The target is bacteriophage Gp15 protein.

Target sequence: MNCLLLEGSLPDSIDGVPIYPDYRNMIRFEQILEDDTLTDEQKTLLAAAQLFDRLPPGGIARAADRLQWFYRRGAEGSGAQPGSRARAWDLTVDAGCIYAAFLQAYGIDLVRVPFLHWWAFLDLLENLPEHTLMAQKMQLRTMNLSEIKDAKLRERYKKLQRQAALPPRRGRKDNAAETLAQRVQRRHAEAKQQLERRKADGV

Starting nanobody, numbered sequentially rather than by an antibody scheme: EVQLVESGGGLVQAGGSLRLFCAASGFTLSDYYMAWLRQAPGKRREWVALITNDGETYYADSVKDRFTISRDNAKNTVSLQMNSLKPEDTAIYFCARFGGRGPILWGQGTQVTVSS

Backbone model:
Amino acid sequence: MNCLLLEGSLPDSIDGVPIYPDYRNMIRFEQILEDDTLTDEQKTLLAAAQLFDRLPPGGIARAADRLQWFYRRGAEGSGAQPGSRARAWDLTVDAGCIYAAFLQAYGIDLVRVPFLHWWAFLDLLENLPEHTLMAQKMQLRTMNLSEIKDAKLRERYKKLQRQAALPPRRGRKDNAAETLAQRVQRRHAEAKQQLERRKADGV
Amino acid sequence: EVQLVESGGGLVQAGGSLRLFCAASGFTLSDYYMAWLRQAPGKRREWVALITNDGETYYADSVKDRFTISRDNAKNTVSLQMNSLKPEDTAIYFCARFGGRGPILWGQGTQVTVSS
Repeated sequence: MNCLLLEGSLPDSIDGVPIYPDYRNMIRFEQILEDDTLTDEQKTLLAAAQLFDRLPPGGIARAADRLQWFYRRGAEGSGAQPGSRARAWDLTVDAGCIYAAFLQAYGIDLVRVPFLHWWAFLDLLENLPEHTLMAQKMQLRTMNLSEIKDAKLRERYKKLQRQAALPPRRGRKDNAAETLAQRVQRRHAEAKQQLERRKADGV
Repeated sequence: EVQLVESGGGLVQAGGSLRLFCAASGFTLSDYYMAWLRQAPGKRREWVALITNDGETYYADSVKDRFTISRDNAKNTVSLQMNSLKPEDTAIYFCARFGGRGPILWGQGTQVTVSS
């Protein structure tokens, strides 16, 4: 429900606790999630430390929930994530390409900028001009090839999509950003789908 | 310059106690979360204890009730009191700084060896 153009649409506190909303903190959050030397419990504590100056009322469980909310640009529940339907970007793999695009398109030097709110960074990234290499990569990675009817054109885009594809994440087959809470929510959604199937059969 | 220096490691008999120290320079330690981790030969680095900037403490199950993390803001140090030591506590112990104010910082580590 956030409108970027209204005052207060870019939060600097959550539950009355100051946060570190700079995009670099969310890059560090992602690196923590991908660190295979950490347990899920350790990842949760360290990740919360990237966003919160101190733990909010409700402790680590509340912090984890609000971290997910903040990471997903204010989306409640498990439905929406940055690049959620397909991996459109990876802030490590695409770092140079994103840097160049922001400098070219916006005049923003991401290495030197003192502060850029995570939500504003995501909005700028997702709306990069189509002529930037980064925008072209994101479009190819998310393209649904089955919607292309011309077989020659579809095969050409299939080749381009493979060339633009992100590598598998190091040490993980599944999405490393998926938390314990997201795994539970996924299982719940699968159970609900099974229940809806039973209702359709007239049980 | 910004650094963490661990000390207090050594050889100790099973059942004994040891106290590790981590001195911070170039930053105010209480602005950050501080942790101890350890790495035994041939094993991955594992988390041991954490103290938040608010002073709340968390422990790995394997060391709960035996180890105590504490902070001395006046000396800008974090310490780990290790009691009832077991041979499986043998490892290199690392002090780490993390939190939203800057990048993760690691110390060089200190060796703790617990003999049977």

All structures here are computed, and every change in binding is a model's prediction of interface quality rather than a measurement.

## Step 1: N53R+Y58I+P103I

With N53R+Y58I+P103I, the modelled interface deteriorates, and the starting design remains the incumbent. In that design, binder N53 in CDR2 hydrogen-bonds to the backbone of target D53, binder Y58 rests on target L45, and P103 in CDR3 only grazes the target. The variant cannot be placed reliably, so its contacts are unknown. Disturbing both CDR2 contacts could be costly, but no single swap can be blamed.

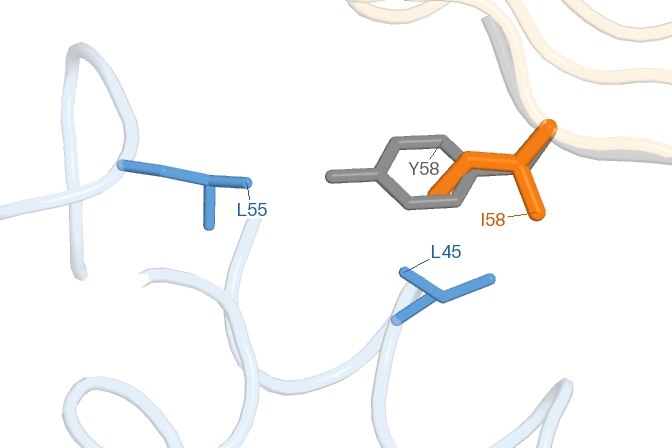
Y58I near target L45 and L55, with the variant overlaid on the earlier pose, the old side chain gray, the new one orange and target residues blue. Here and below, any dashes link polar atoms that lie close in one sampled model; the text counts only contacts that most of the models share.

## Step 2: Y33R+E56R+G99P

Computed binding goes down with Y33R+E56R+G99P, and no dependable pose emerges. In the incumbent, Y33 in CDR1 packs against target A49, E56 in CDR2 has no lasting contact, and the backbone of G99 in CDR3 hydrogen-bonds to target Q50. Arginine brings charge to a nonpolar contact, while proline restricts the loop and lacks a backbone NH. Either could contribute.

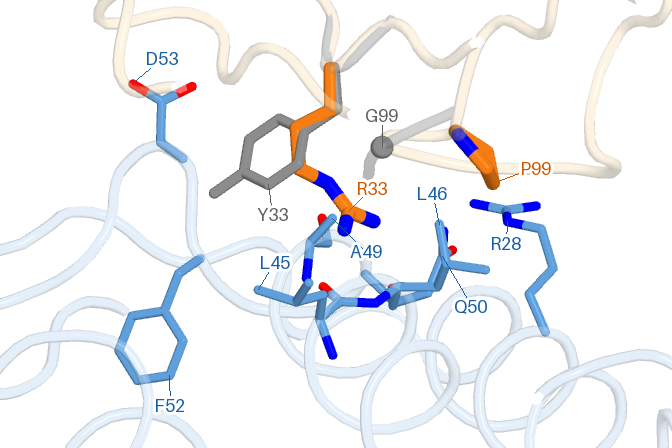
Y33R+G99P overlaid on the earlier pose, with target residues including A49 and Q50.

## Step 3: D54G+G99N+G100E

The D54G+G99N+G100E variant is less likely to bind, by the model. Binder D54 in CDR2 only brushes target R54, but both CDR3 glycines bond through their backbones: G99 to target Q50, and G100 to target N25 and A49. Glycine lets a loop bend tightly and approach closely, so added side chains may obstruct this fit. The variant's pose is too uncertain to confirm that.

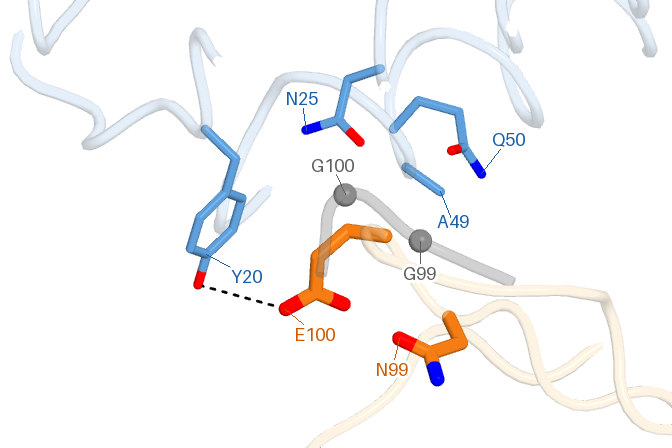
G100E+G99N beside target Y20, N25, A49 and Q50.

## Step 4: T52A

T52A alone makes the modelled interface deteriorate and leaves the pose uncertain. Binder T52 in CDR2 has no steady contact with the target, so contacts do not explain the loss. Threonine may help shape the loop in this background.

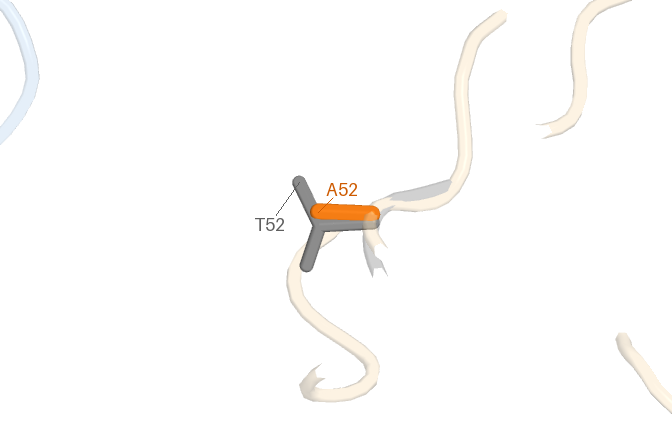
T52A overlaid on the earlier pose, with no target residue near enough to draw.

## Step 5: F98Y

The modelled interface improves with F98Y, which becomes the incumbent. In CDR3, phenylalanine packs against target L46 and A49, whereas tyrosine packs against L46 alone. The aromatic ring still suits this nonpolar helix surface, but the added hydroxyl shows no hydrogen bond to the target, and its contacts leave the gain unexplained.

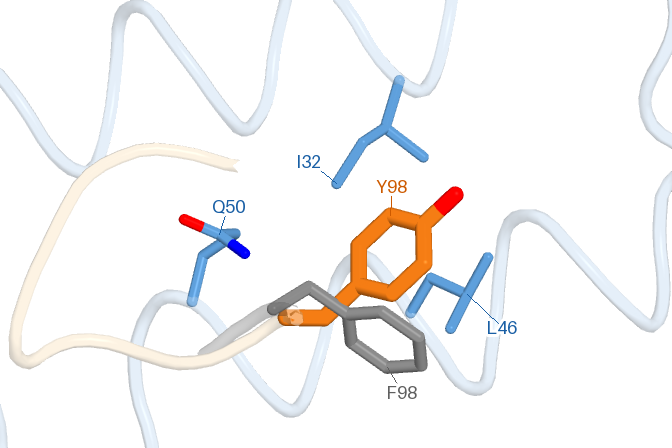
F98Y beside target I32, L46 and Q50, with the old binder overlaid on the new pose.

## Step 6: G100Y

G100Y sends computed binding sharply down. Binder Y100 keeps the backbone bond to target A49 and gains packing and a hydrogen bond with target Y20, but loses the bond to target N25. Meanwhile binder R101 gives up its own packing and hydrogen bond with Y20, and binder L50 loses target L45. The ring appears to displace its neighbour: a new contact can cost more than it brings.

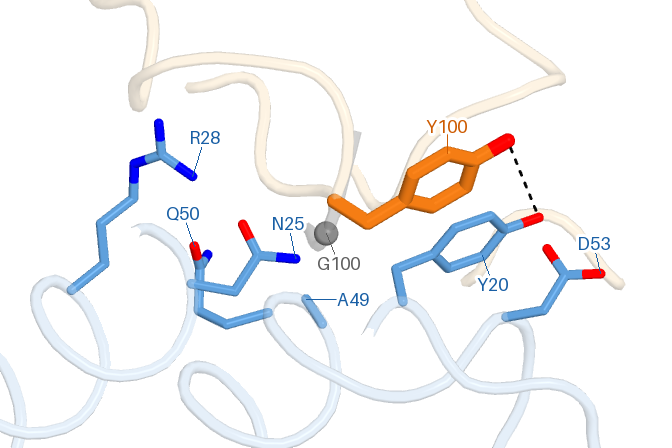
G100Y among target residues including Y20, N25 and A49.

## Step 7: N53Y+Y98L+G99A

By the model, N53Y+Y98L+G99A is far less likely to bind, and its placement is unresolved. In the incumbent, binder N53 hydrogen-bonds to both the backbone and side chain of target D53, Y98 lies against target L46, and G99 now only skims target A49 and Q50. The swaps replace a compact hydrogen-bonding group, remove a ring and enlarge a glycine, and their effects cannot be separated.

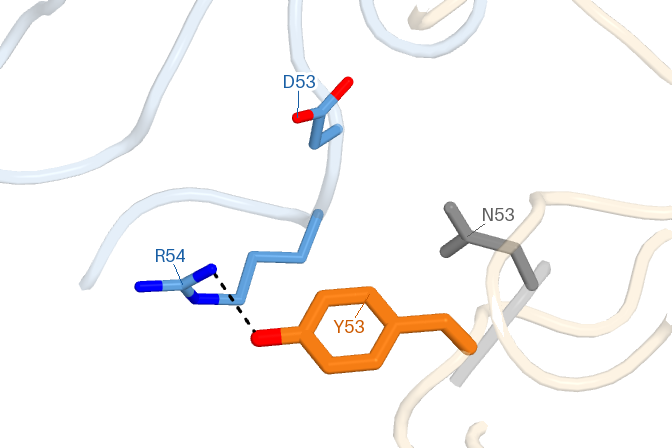
N53Y next to target D53 and R54.

## Step 8: Y33L+N53F+G100Y

The modelled interface deteriorates badly under Y33L+N53F+G100Y, with no trustworthy pose. Leucine replaces the binder ring lying on target A49, and phenylalanine cannot supply asparagine's side-chain hydrogen bonds at target D53. G100Y is already very costly alone, so this step says little about the other two swaps.

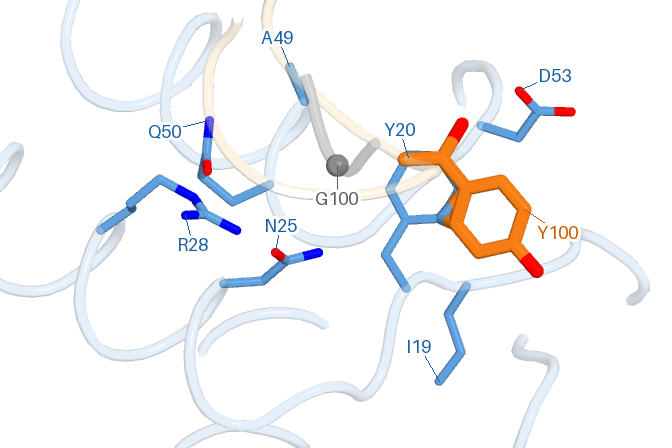
G100Y with target residues including Y20, N25, A49 and D53.

## Step 9: G99N

On its own, G99N brings a large drop in computed binding. Binder G99 makes only glancing contact with target A49 and Q50, and the variant has no reliable pose. Glycine probably matters here for its small size or the backbone angles it permits, neither of which shows up as a contact.

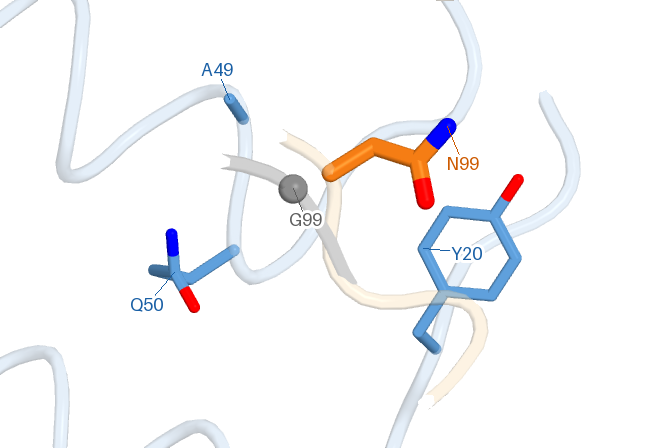
G99N near target Y20, A49 and Q50.

## Step 10: D31I

D31I leaves the nanobody less likely to bind, by the model. Binder D31 in CDR1 just reaches target D53, and isoleucine makes no steady contact. Removing a negative charge near another might seem helpful, but the greasy replacement finds nothing to pack against. The contacts offer no clear cause for the loss.

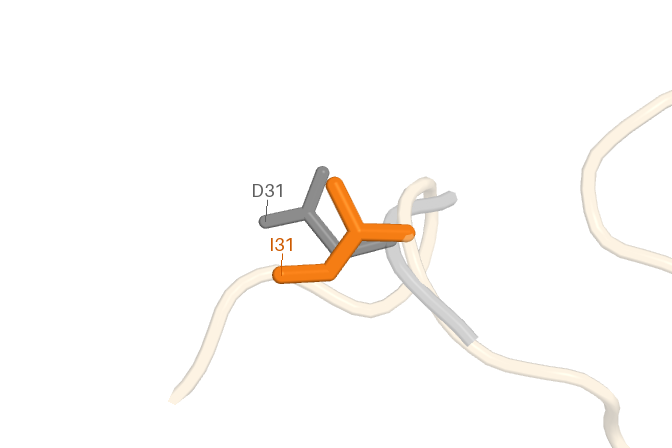
D31I, with no target residue near enough to draw.

## Step 11: L50E

Computed binding falls steeply with L50E. Binder L50 in CDR2 meets target L45, leucine against leucine, while the variant cannot be placed with confidence. Burying a carboxylate on this nonpolar surface would strip away its water without offering a partner, a plausible reason for the drop.

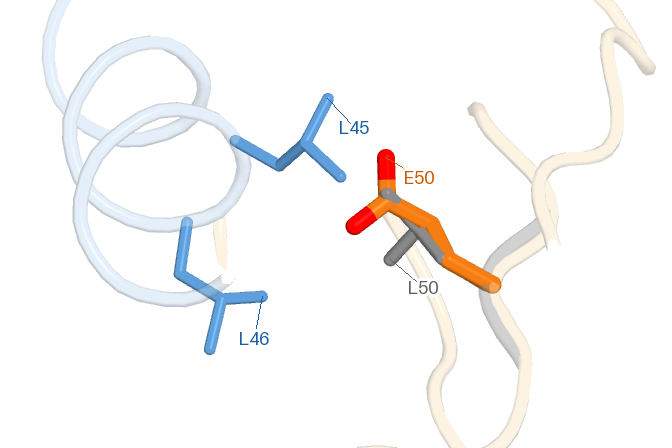
L50E overlaid on the earlier pose, beside target L45 and L46.

## Step 12: D54N+E56D+G99Q

With D54N+E56D+G99Q, the modelled interface deteriorates greatly and the pose is again undetermined. In the incumbent, binder D54 lies against target R54, E56 has no steady partner, and G99 sits close to target A49 and Q50. Losing a negative charge beside arginine may hurt, and glutamine at 99 resembles the asparagine of step 9, but neither effect is isolated.

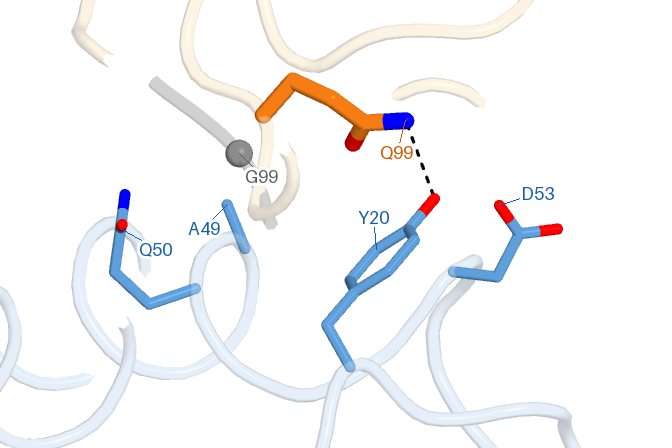
G99Q near target Y20, A49, Q50 and D53.

## Step 13: Y33F

Y33F raises computed binding and joins F98Y in the new incumbent. Binder F33 keeps the packing on target A49 and adds target L55, although binder L50 loses contact with target L45. Without its hydroxyl, the ring probably fits these nonpolar neighbours better. Step 5 gains from the opposite exchange, so the choice between these rings depends on the site.

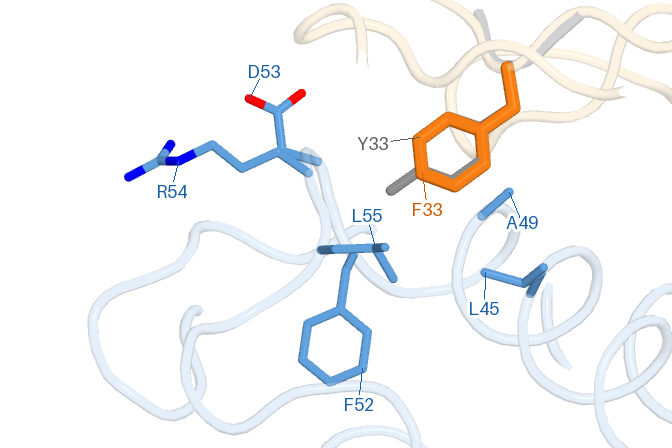
Y33F among target residues including L45, A49 and L55.

## Step 14: G99I

G99I makes the design much less likely to bind, by the model. Glycine's light touch on target A49 and Q50 gives way to an uncertain pose. Nonpolar isoleucine and polar asparagine each do heavy damage alone, which points to space or loop shape, rather than polarity, as the constraint at binder position 99.

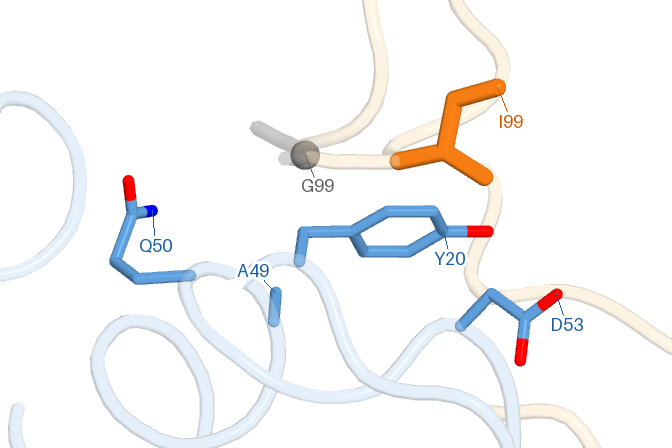
G99I near target Y20, A49, Q50 and D53.

## Step 15: T52A+Y58M+G102P

The modelled interface improves with T52A+Y58M+G102P, and all three swaps pass into the incumbent. The pose shifts. Binder A52 packs against target L55, where threonine had no steady contact. Binder position 58 trades tyrosine's contacts with target L45 and I60 for methionine's with Q42, L45 and L46. In CDR3, where G102 only grazed target R28, P102 rests on target Y20.

Elsewhere, binder F33 adds target A48 and D53, and binder N53 moves its backbone partner from target D53 to L55. Framework R44 loses its salt bridge to target D36 and its packing on T37. Flexible methionine may adapt to the helix while proline steadies CDR3, but no swap can claim the credit. T52A loses on its own in step 4, so its effect may depend on its neighbours and the pose.

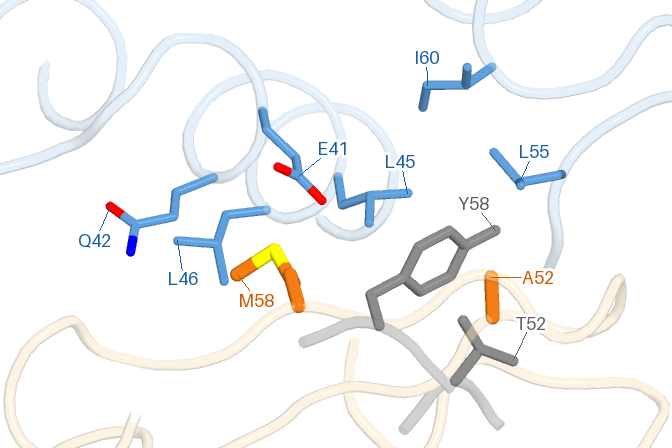
Y58M+T52A with target residues including Q42, L45, L46 and L55.

## Step 16: D54I

Computed binding goes down with D54I, so the incumbent stays. Binder D54 lies at the fringe of target L55 and G59, whereas isoleucine packs against L55 and I60, and binder F33 gains a backbone bond to target D53. However, binder A52 loses L55, and binder R101 loses its bond to the backbone of target I19. The new packing seems to come at the expense of the existing fit.

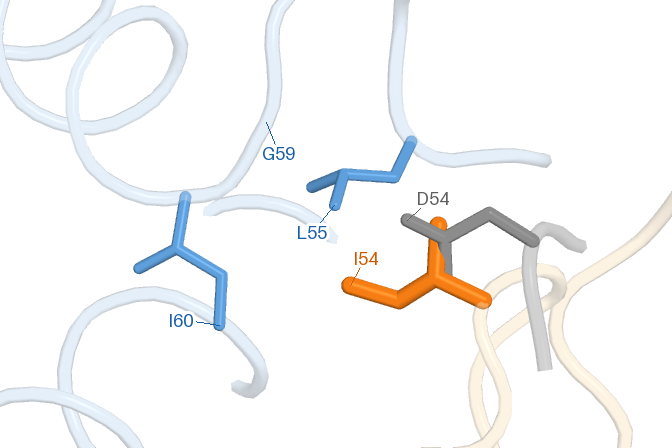
D54I beside target L55, G59 and I60.

## The resulting design

The best design overall is that of step 15, carrying Y33F+T52A+Y58M+F98Y+G102P. Its predicted binding is far better than the starting nanobody's, though the model is only moderately confident of the interface.

Final sequence: EVQLVESGGGLVQAGGSLRLFCAASGFTLSDYFMAWLRQAPGKRREWVALIANDGETMYADSVKDRFTISRDNAKNTVSLQMNSLKPEDTAIYFCARYGGRPPILWGQGTQVTVSS

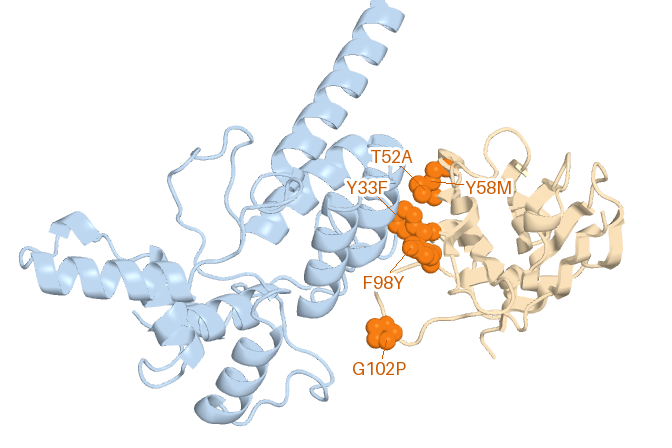
The final complex, with the target pale blue, the binder pale orange and side chains that differ from the start as orange spheres.

## What this target wants

The predictions favor nonpolar and aromatic cover for the target's helical patch of L45, L46, A48 and A49, and for the loop residue L55. Binder F33 spans A48, A49 and L55, Y98 lies on L46 and A49, and W47, L50 and M58 cover the helix leucines, with a small A52 against L55 in this pose. Around that core, binder N53 hydrogen-bonds to the backbone of target L55, while binder D61 and the backbone of Y59 bond to target Q42.

In CDR3, the model prefers glycine at 99 and 100, with the G100 backbone bonding to target N25 and A49. Binder R101 supplies a positive charge for target D53 and shares target Y20 with P102.

The predictions argue against side chains at binder positions 99 and 100, a negative charge at 50, and isoleucine at the peripheral positions 31 and 54. Bulky residues at 53 appear only in losing combinations, so that warning is weaker. Above all, the modelled interface favors new packing that leaves the CDR3 hydrogen bonds in place.